Scientist: The target is the cell filamentation protein Fic from Corynebacterium, possibly just one domain of it: MSVEHLLLIAREFCRLYRVRIVSFAALAAAAGASTASVEGIPIYGTRQESAAALENVLRAVPALNAKNEEFAHFCAQVYLSVTEVM

The starting binder is this nanobody: EVQLVESGGGLVQPGGSLRLSCAASGRLSNVILLGWFRQAPGKGRELVASIFVSDGSTYYPDSVEGRFTISRDNAKRMVYLQMNSLRAEDTAVYYCAADRFSPEELFKKYWGQGTQVTVSS

The predicted pose of the binder on its target:
């Protein structure tokens, strides 16, 4: 998942649940974790593993002023929904 | 292209129960989230329940937690809101909503026409 897409997802979540972004760095870290690779080889072999990585970073490094656990789940579900269409 | 039609609103006494229904039709692919919002006179729309299509997980704000339950029936393309222990402050127009996400359009939200719920003695 790109940082740009994650930011759009975060803005929608914030509008829906009336919270705000307090750390763009946390969003960038989570997006990076979901696409992590070593020497061009993806660390995660499935979309489910990448979604879990995204969710785990967002739980560990709060991007929002509140509801970070709900946000982490929301992002993982959006990611998996796009992956299923593709 | 997503069409949502609510039903089940009406007048109910405080402490009573009501079940709202929402029939979904049209292009339902990529719908990721279904939910219910309400709008009291002079106020903005407020989320009261949501459910993820993918895993059925739910969310409720504190104001309705423990009293309202969202559910869905995939075979019938129905979304429900069970409202228990109703209070005067729950009086509002209730809207069914669907969120689609796609790479081309990103988020697009669809609304029903609304159904009135009135809680009064």

Where do they meet?

Colleague: On a mostly helical face of the target. It offers hydrophobic Leu8, Ile9, Leu16, Phe74, Val78 and Val82, alongside His5, Glu12, Arg15, Tyr17, Glu70, His73, Gln77 and Ser81, with Arg18 and Lys67 in loops. Every structure and outcome here is computed rather than measured. Numbering runs sequentially along each chain, without an antibody scheme. Each change is to the binder, and each trial is compared with the parent, the best design so far.

Scientist: What comes of p.Ser57Val in CDR2, with p.Ser102Thr and p.Pro103Leu in CDR3?

Colleague: They are expected to help, and become part of the parent. Position 57 trades a hydrogen bond to target His73 for nonpolar contact with it. Leu103 reaches target His5, whereas proline only grazed Val82, as Thr102 now does. Added burial may explain the gain.

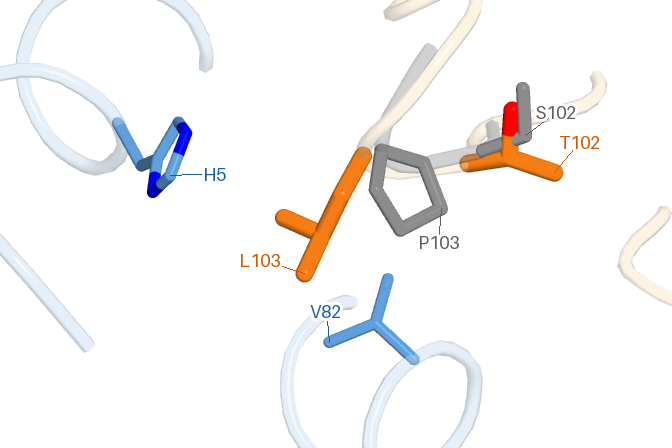
Changes p.Pro103Leu and p.Ser102Thr near target His5 and Val82, with old side chains gray, new ones orange and target residues blue. Each close-up shows one of several predicted models, with close polar atoms joined by dashes; the text counts only contacts that most of the models share.

Scientist: And p.Asn30Gly in CDR1 with p.Phe52Gly?

Colleague: That pair is predicted to diminish binding sharply, leaving no reliable pose. In the parent, Asn30 hydrogen-bonds to target Ser81, and Phe52 lies against target His73, Phe74 and Gln77. Glycine has no side chain to do either job.

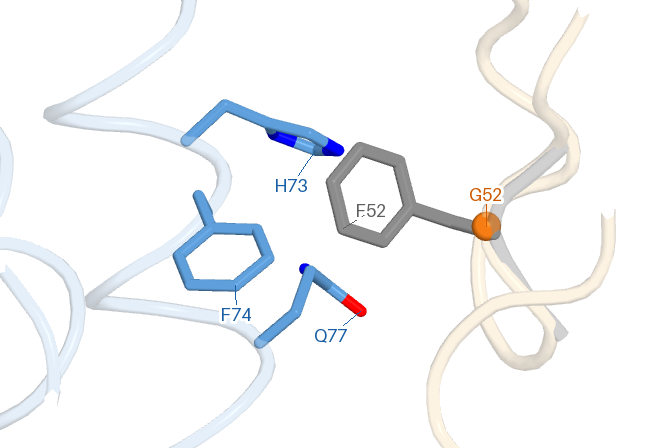
Change p.Phe52Gly, overlaid on the parent's pose, by target His73, Phe74 and Gln77.

Scientist: How about p.Phe101Asp and p.Leu106Phe?

Colleague: These are expected to hurt. Phe101 covers target Ile9, Val78 and Val82; aspartate keeps only Val82 of those and hydrogen-bonds to His5. Phe106 adds target His5 to its Leu8 contact, but that probably cannot offset putting a charge on a greasy patch.

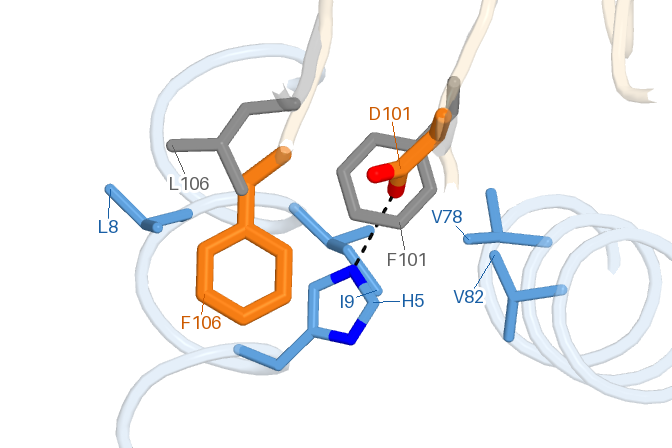
Changes p.Phe101Asp and p.Leu106Phe with target His5, Leu8, Ile9, Val78 and Val82.

Scientist: What about p.Tyr59His, p.Leu103Ile and p.Phe107Leu?

Colleague: The trio is predicted to diminish binding. His59 touches target Glu70 but gives up tyrosine's contacts with Tyr17 and Lys67. Ile103 loses target His5, and Leu107 keeps Glu12 while losing Ile9 and Phe74. Any of these losses could contribute.

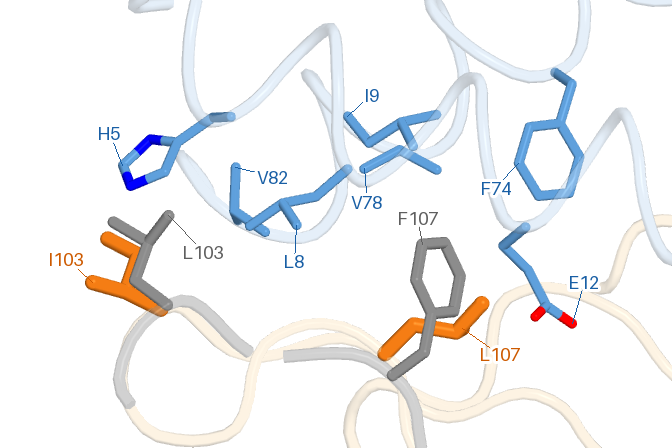
Changes p.Phe107Leu and p.Leu103Ile near target His5, Ile9, Glu12 and Phe74.

Scientist: Suppose we combine p.Asn30Thr, p.Ser50Val, p.Val57Tyr and p.Leu103Ser?

Colleague: That is expected to hurt badly, and the placement becomes uncertain. Valine cannot make Ser50's hydrogen bond to target Tyr17, and the parent's contacts with target Ser81, His73 and His5 are all put at risk.

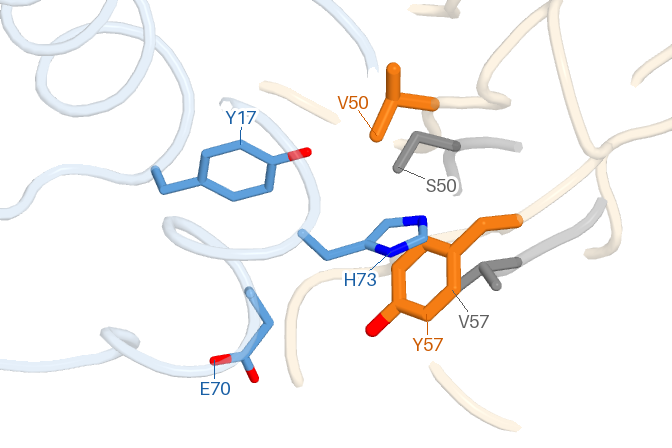
Changes p.Val57Tyr and p.Ser50Val beside target Tyr17, Glu70 and His73.

Scientist: And p.Phe52Trp with p.Ser54Ala?

Colleague: They are predicted to diminish binding, with no dependable pose. Tryptophan may fit poorly where phenylalanine meets target His73 and Phe74, while alanine lacks the hydroxyl Ser54 offers target Gln77.

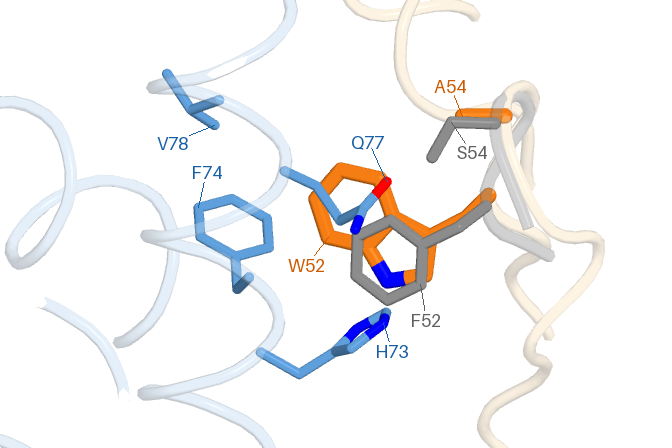
Changes p.Phe52Trp and p.Ser54Ala with target His73, Phe74, Gln77 and Val78.

Scientist: What do p.Asp55Asn and p.Phe107Tyr do?

Colleague: Modest as they look, they are expected to hurt, and the pose is unresolved. Asparagine neutralizes a hydrogen-bond partner of target His73. Tyrosine might bring its hydroxyl into the hydrophobic area around target Ile9 and Phe74.

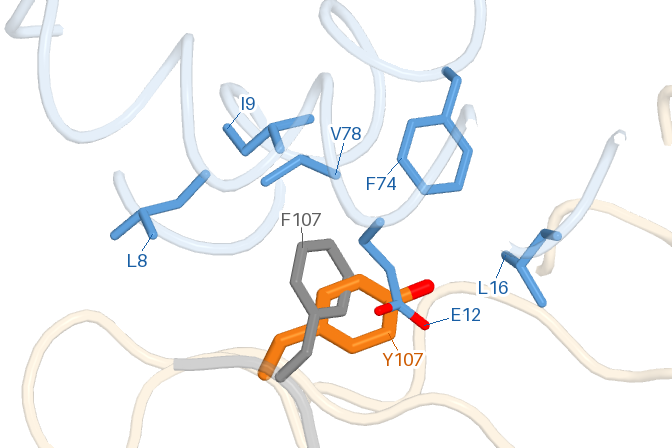
Change p.Phe107Tyr, overlaid on the parent's pose, near target Ile9, Glu12 and Phe74.

Scientist: Take p.Phe52Ile, p.Asp55Ala and p.Tyr59His, all in CDR2.

Colleague: Together they are predicted to diminish binding greatly. No trustworthy pose emerges, perhaps because target His73 loses both an aromatic neighbor and a hydrogen bond while the contacts with Tyr17 and Lys67 are disturbed.

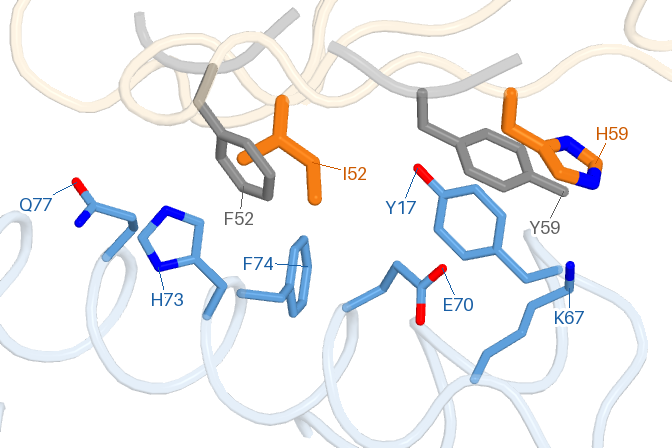
Changes p.Phe52Ile and p.Tyr59His near target Tyr17, Lys67, His73 and Phe74.

Scientist: And p.Leu33Phe, p.Phe52Leu and p.Asp55Asn?

Colleague: This set is expected to hurt, and its placement is unclear. Leu33 only brushes target Leu16, Tyr17 and Phe74. The other changes alter firmer contacts around target His73, making them likelier causes.

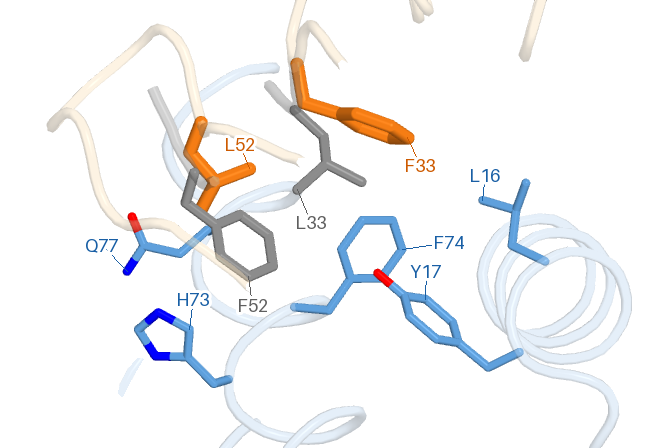
Changes p.Phe52Leu and p.Leu33Phe among target Leu16, Tyr17, His73 and Phe74.

Scientist: What follows from p.Leu33Ser, p.Phe52Asn, p.Val57Phe and p.Phe107Met?

Colleague: They are predicted to diminish binding severely, with no settled pose. The binder rings at 52 and 107, both neighbors of target Phe74, disappear together, which plausibly undermines the hydrophobic center.

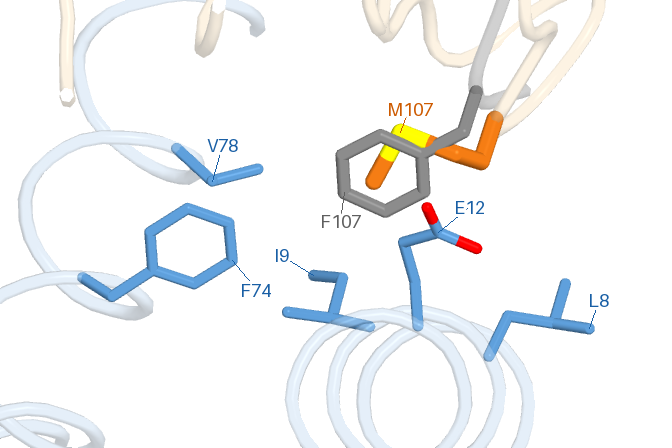
Change p.Phe107Met with target Leu8, Ile9, Glu12, Phe74 and Val78.

Scientist: How do p.Val53Thr and p.Leu106Gly fare?

Colleague: They are expected to help, so both carry forward. Position 53 has no lasting target contact either way, and glycine gives up target Leu8. Binder Lys109 gains a salt bridge to target Glu12, while Asn30 loses its bond to the Ser81 backbone. Glycine may let CDR3 settle differently, but the contacts only partly explain the gain.

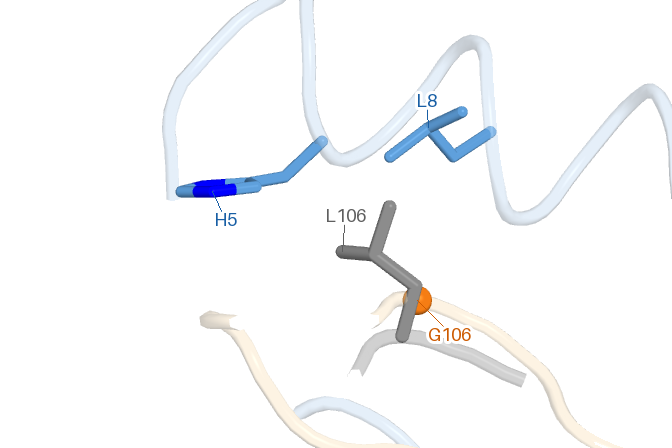
Change p.Leu106Gly beside target His5 and Leu8.

Scientist: What about p.Phe52Arg, p.Val57Ser and p.Phe107Trp?

Colleague: Those are expected to hurt a great deal, and no credible pose remains. Arginine brings charge toward target Phe74, serine offers His73 less nonpolar surface, and tryptophan may not fit by Ile9.

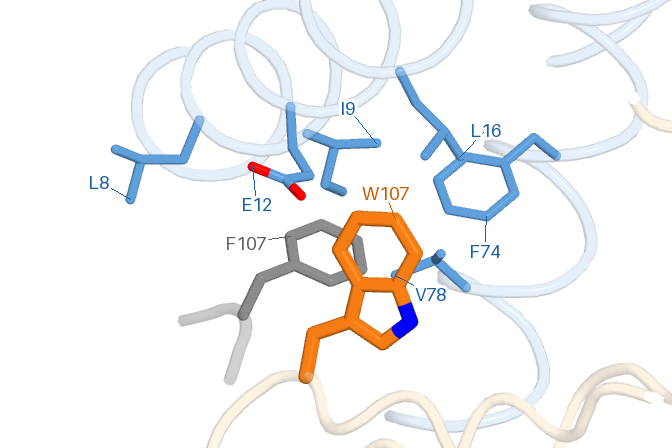
Change p.Phe107Trp near target Ile9, Glu12, Leu16 and Phe74.

Scientist: And p.Val57Thr, p.Asp99Leu and p.Leu103Pro?

Colleague: The combination is predicted to diminish binding. The nanobody docks differently: Thr57 moves from target His73 to Leu8, Leu99 meets Ser81, and Pro103 leaves His5 and Val82 for Tyr17. That says little about each change in the parent's pose.

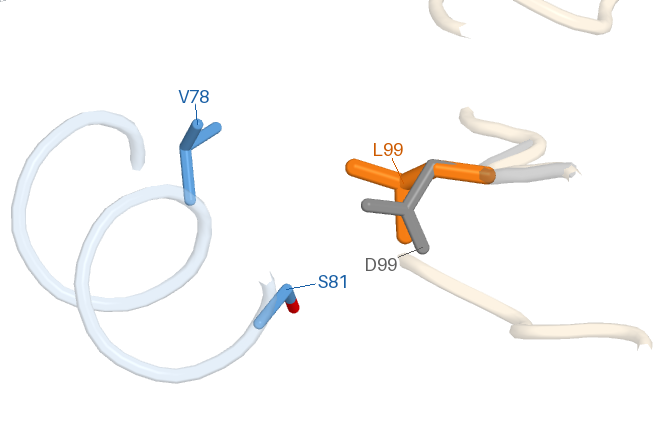
Change p.Asp99Leu near target Val78 and Ser81, with the parent overlaid on the new pose.

Scientist: Then p.Val57Asn with p.Phe107Arg?

Colleague: The pair is expected to hurt heavily, leaving the pose in doubt. Arginine could in principle pair with target Glu12, but it replaces the ring covering Ile9 and Phe74. Asparagine also makes the contact with target His73 polar.

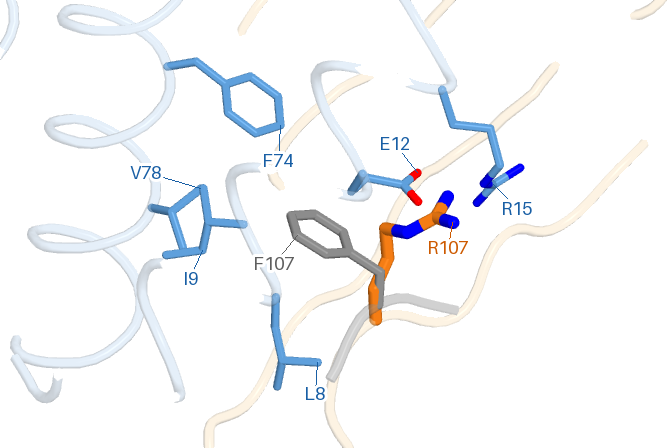
Change p.Phe107Arg, overlaid on the parent's pose, by target Ile9, Glu12, Arg15 and Phe74.

Scientist: What happens with p.Ser54Gly and p.Asp99Leu?

Colleague: They are predicted to boost binding, and join the parent. Asp99 sits near target Glu12, acid beside acid; leucine presumably relieves that repulsion, and it rests against Glu12 and Phe74. Gly54 loses serine's hydrogen bond to target Gln77, but binder Asp55 picks one up.

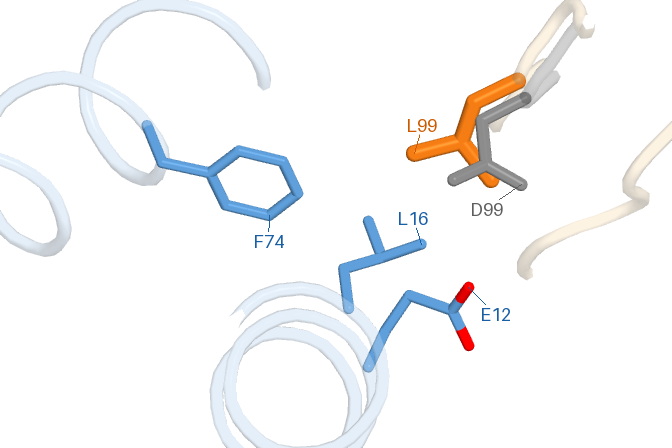
Change p.Asp99Leu with target Glu12, Leu16 and Phe74.

Scientist: And p.Leu28Phe, p.Val31Ile, p.Leu34Phe and p.Lys108Tyr?

Colleague: These are expected to help, and are kept. None of these positions touches the target consistently, before or after, so the contacts give no direct explanation. Loop shape may matter, since binder Leu33 now engages target Phe74 and Phe101 regains Ile9. Binder Lys109 also comes near target Arg15, another positive charge.

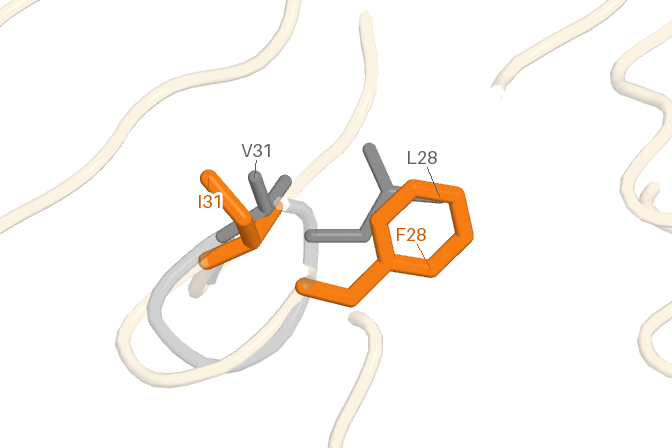
Changes p.Leu28Phe and p.Val31Ile, with no target residue near enough to draw.

Scientist: How about p.Asp55Ser with p.Phe107Asp?

Colleague: That is predicted to diminish binding steeply. The pose shifts: Ser55 bonds to target Glu12 instead of His73 and Gln77, and Asp107 ends up by Gln77. An acid probably suits neither the hydrophobic Ile9 and Phe74 nor the acidic Glu12 of the old site.

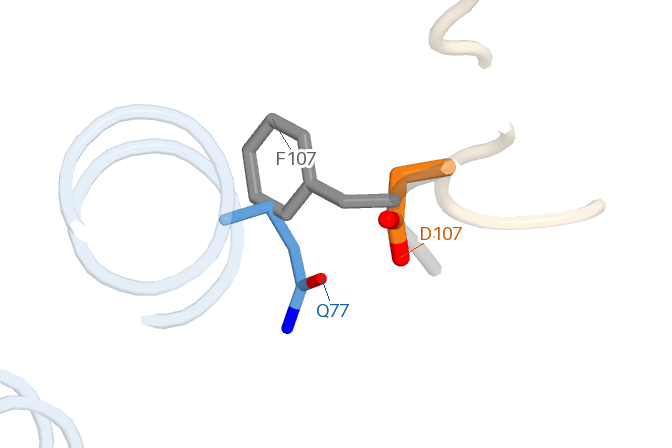
Change p.Phe107Asp by target Gln77, with the parent overlaid on the new pose.

Scientist: And p.Leu33Phe with p.Ser50His?

Colleague: Both carry forward, as the pair is expected to help. Phe33 keeps target Phe74 and adds Leu16. His50 preserves the hydrogen bond to target Tyr17 and also leans against it. The larger rings seem to fill space, although binder Ile32 loses Phe74 and Leu47 loses Tyr17.

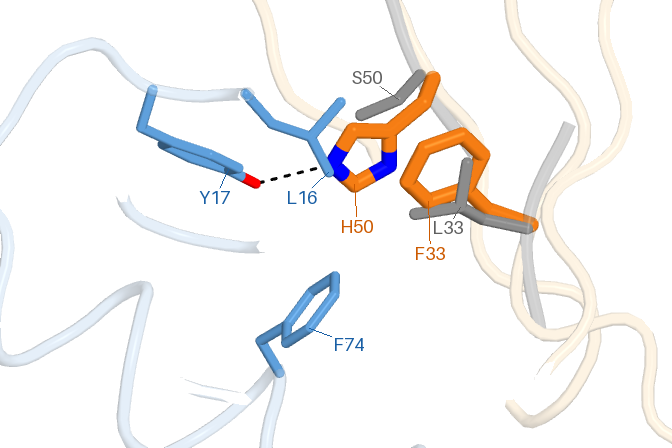
Changes p.Leu33Phe and p.Ser50His with target Leu16, Tyr17 and Phe74.

Scientist: Which design comes out best?

Colleague: That last one, with a confidently modelled interface and predicted binding far better than the start: EVQLVESGGGLVQPGGSLRLSCAASGRFSNIIFFGWFRQAPGKGRELVAHIFTGDGVTYYPDSVEGRFTISRDNAKRMVYLQMNSLRAEDTAVYYCAALRFTLEEGFYKYWGQGTQVTVSS

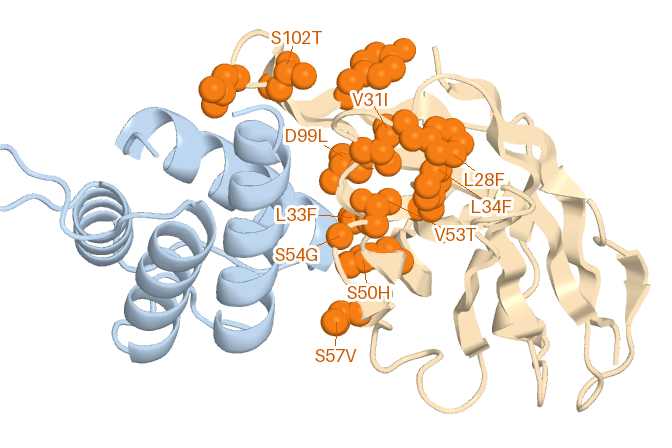
The final complex, with the target pale blue, the binder pale orange and side chains that differ from the start as orange spheres.

Scientist: So what does this target want from a binder?

Colleague: The predictions favor hydrophobic coverage of target Phe74 by binder Phe33, Phe52, Leu99 and Phe107. Binder Phe101 covers target Ile9, Val78 and Val82, helped by Ile32 at Val78, while Phe37 meets Leu16 and Leu103 meets His5. Around that core they favor binder His50 and Tyr59 against target Tyr17, compact Val57 against His73, Asp55 hydrogen-bonding to His73 and Gln77, and Lys109 pairing with Glu12.

They disfavor acids at binder positions 99, 101 and 107, and every trial replacing Phe52, Asp55 or Phe107 fares worse, even with similar side chains. Changes always come in groups, so these preferences are inferences: p.Asp99Leu and p.Leu33Phe each appear in both a losing and a winning trial.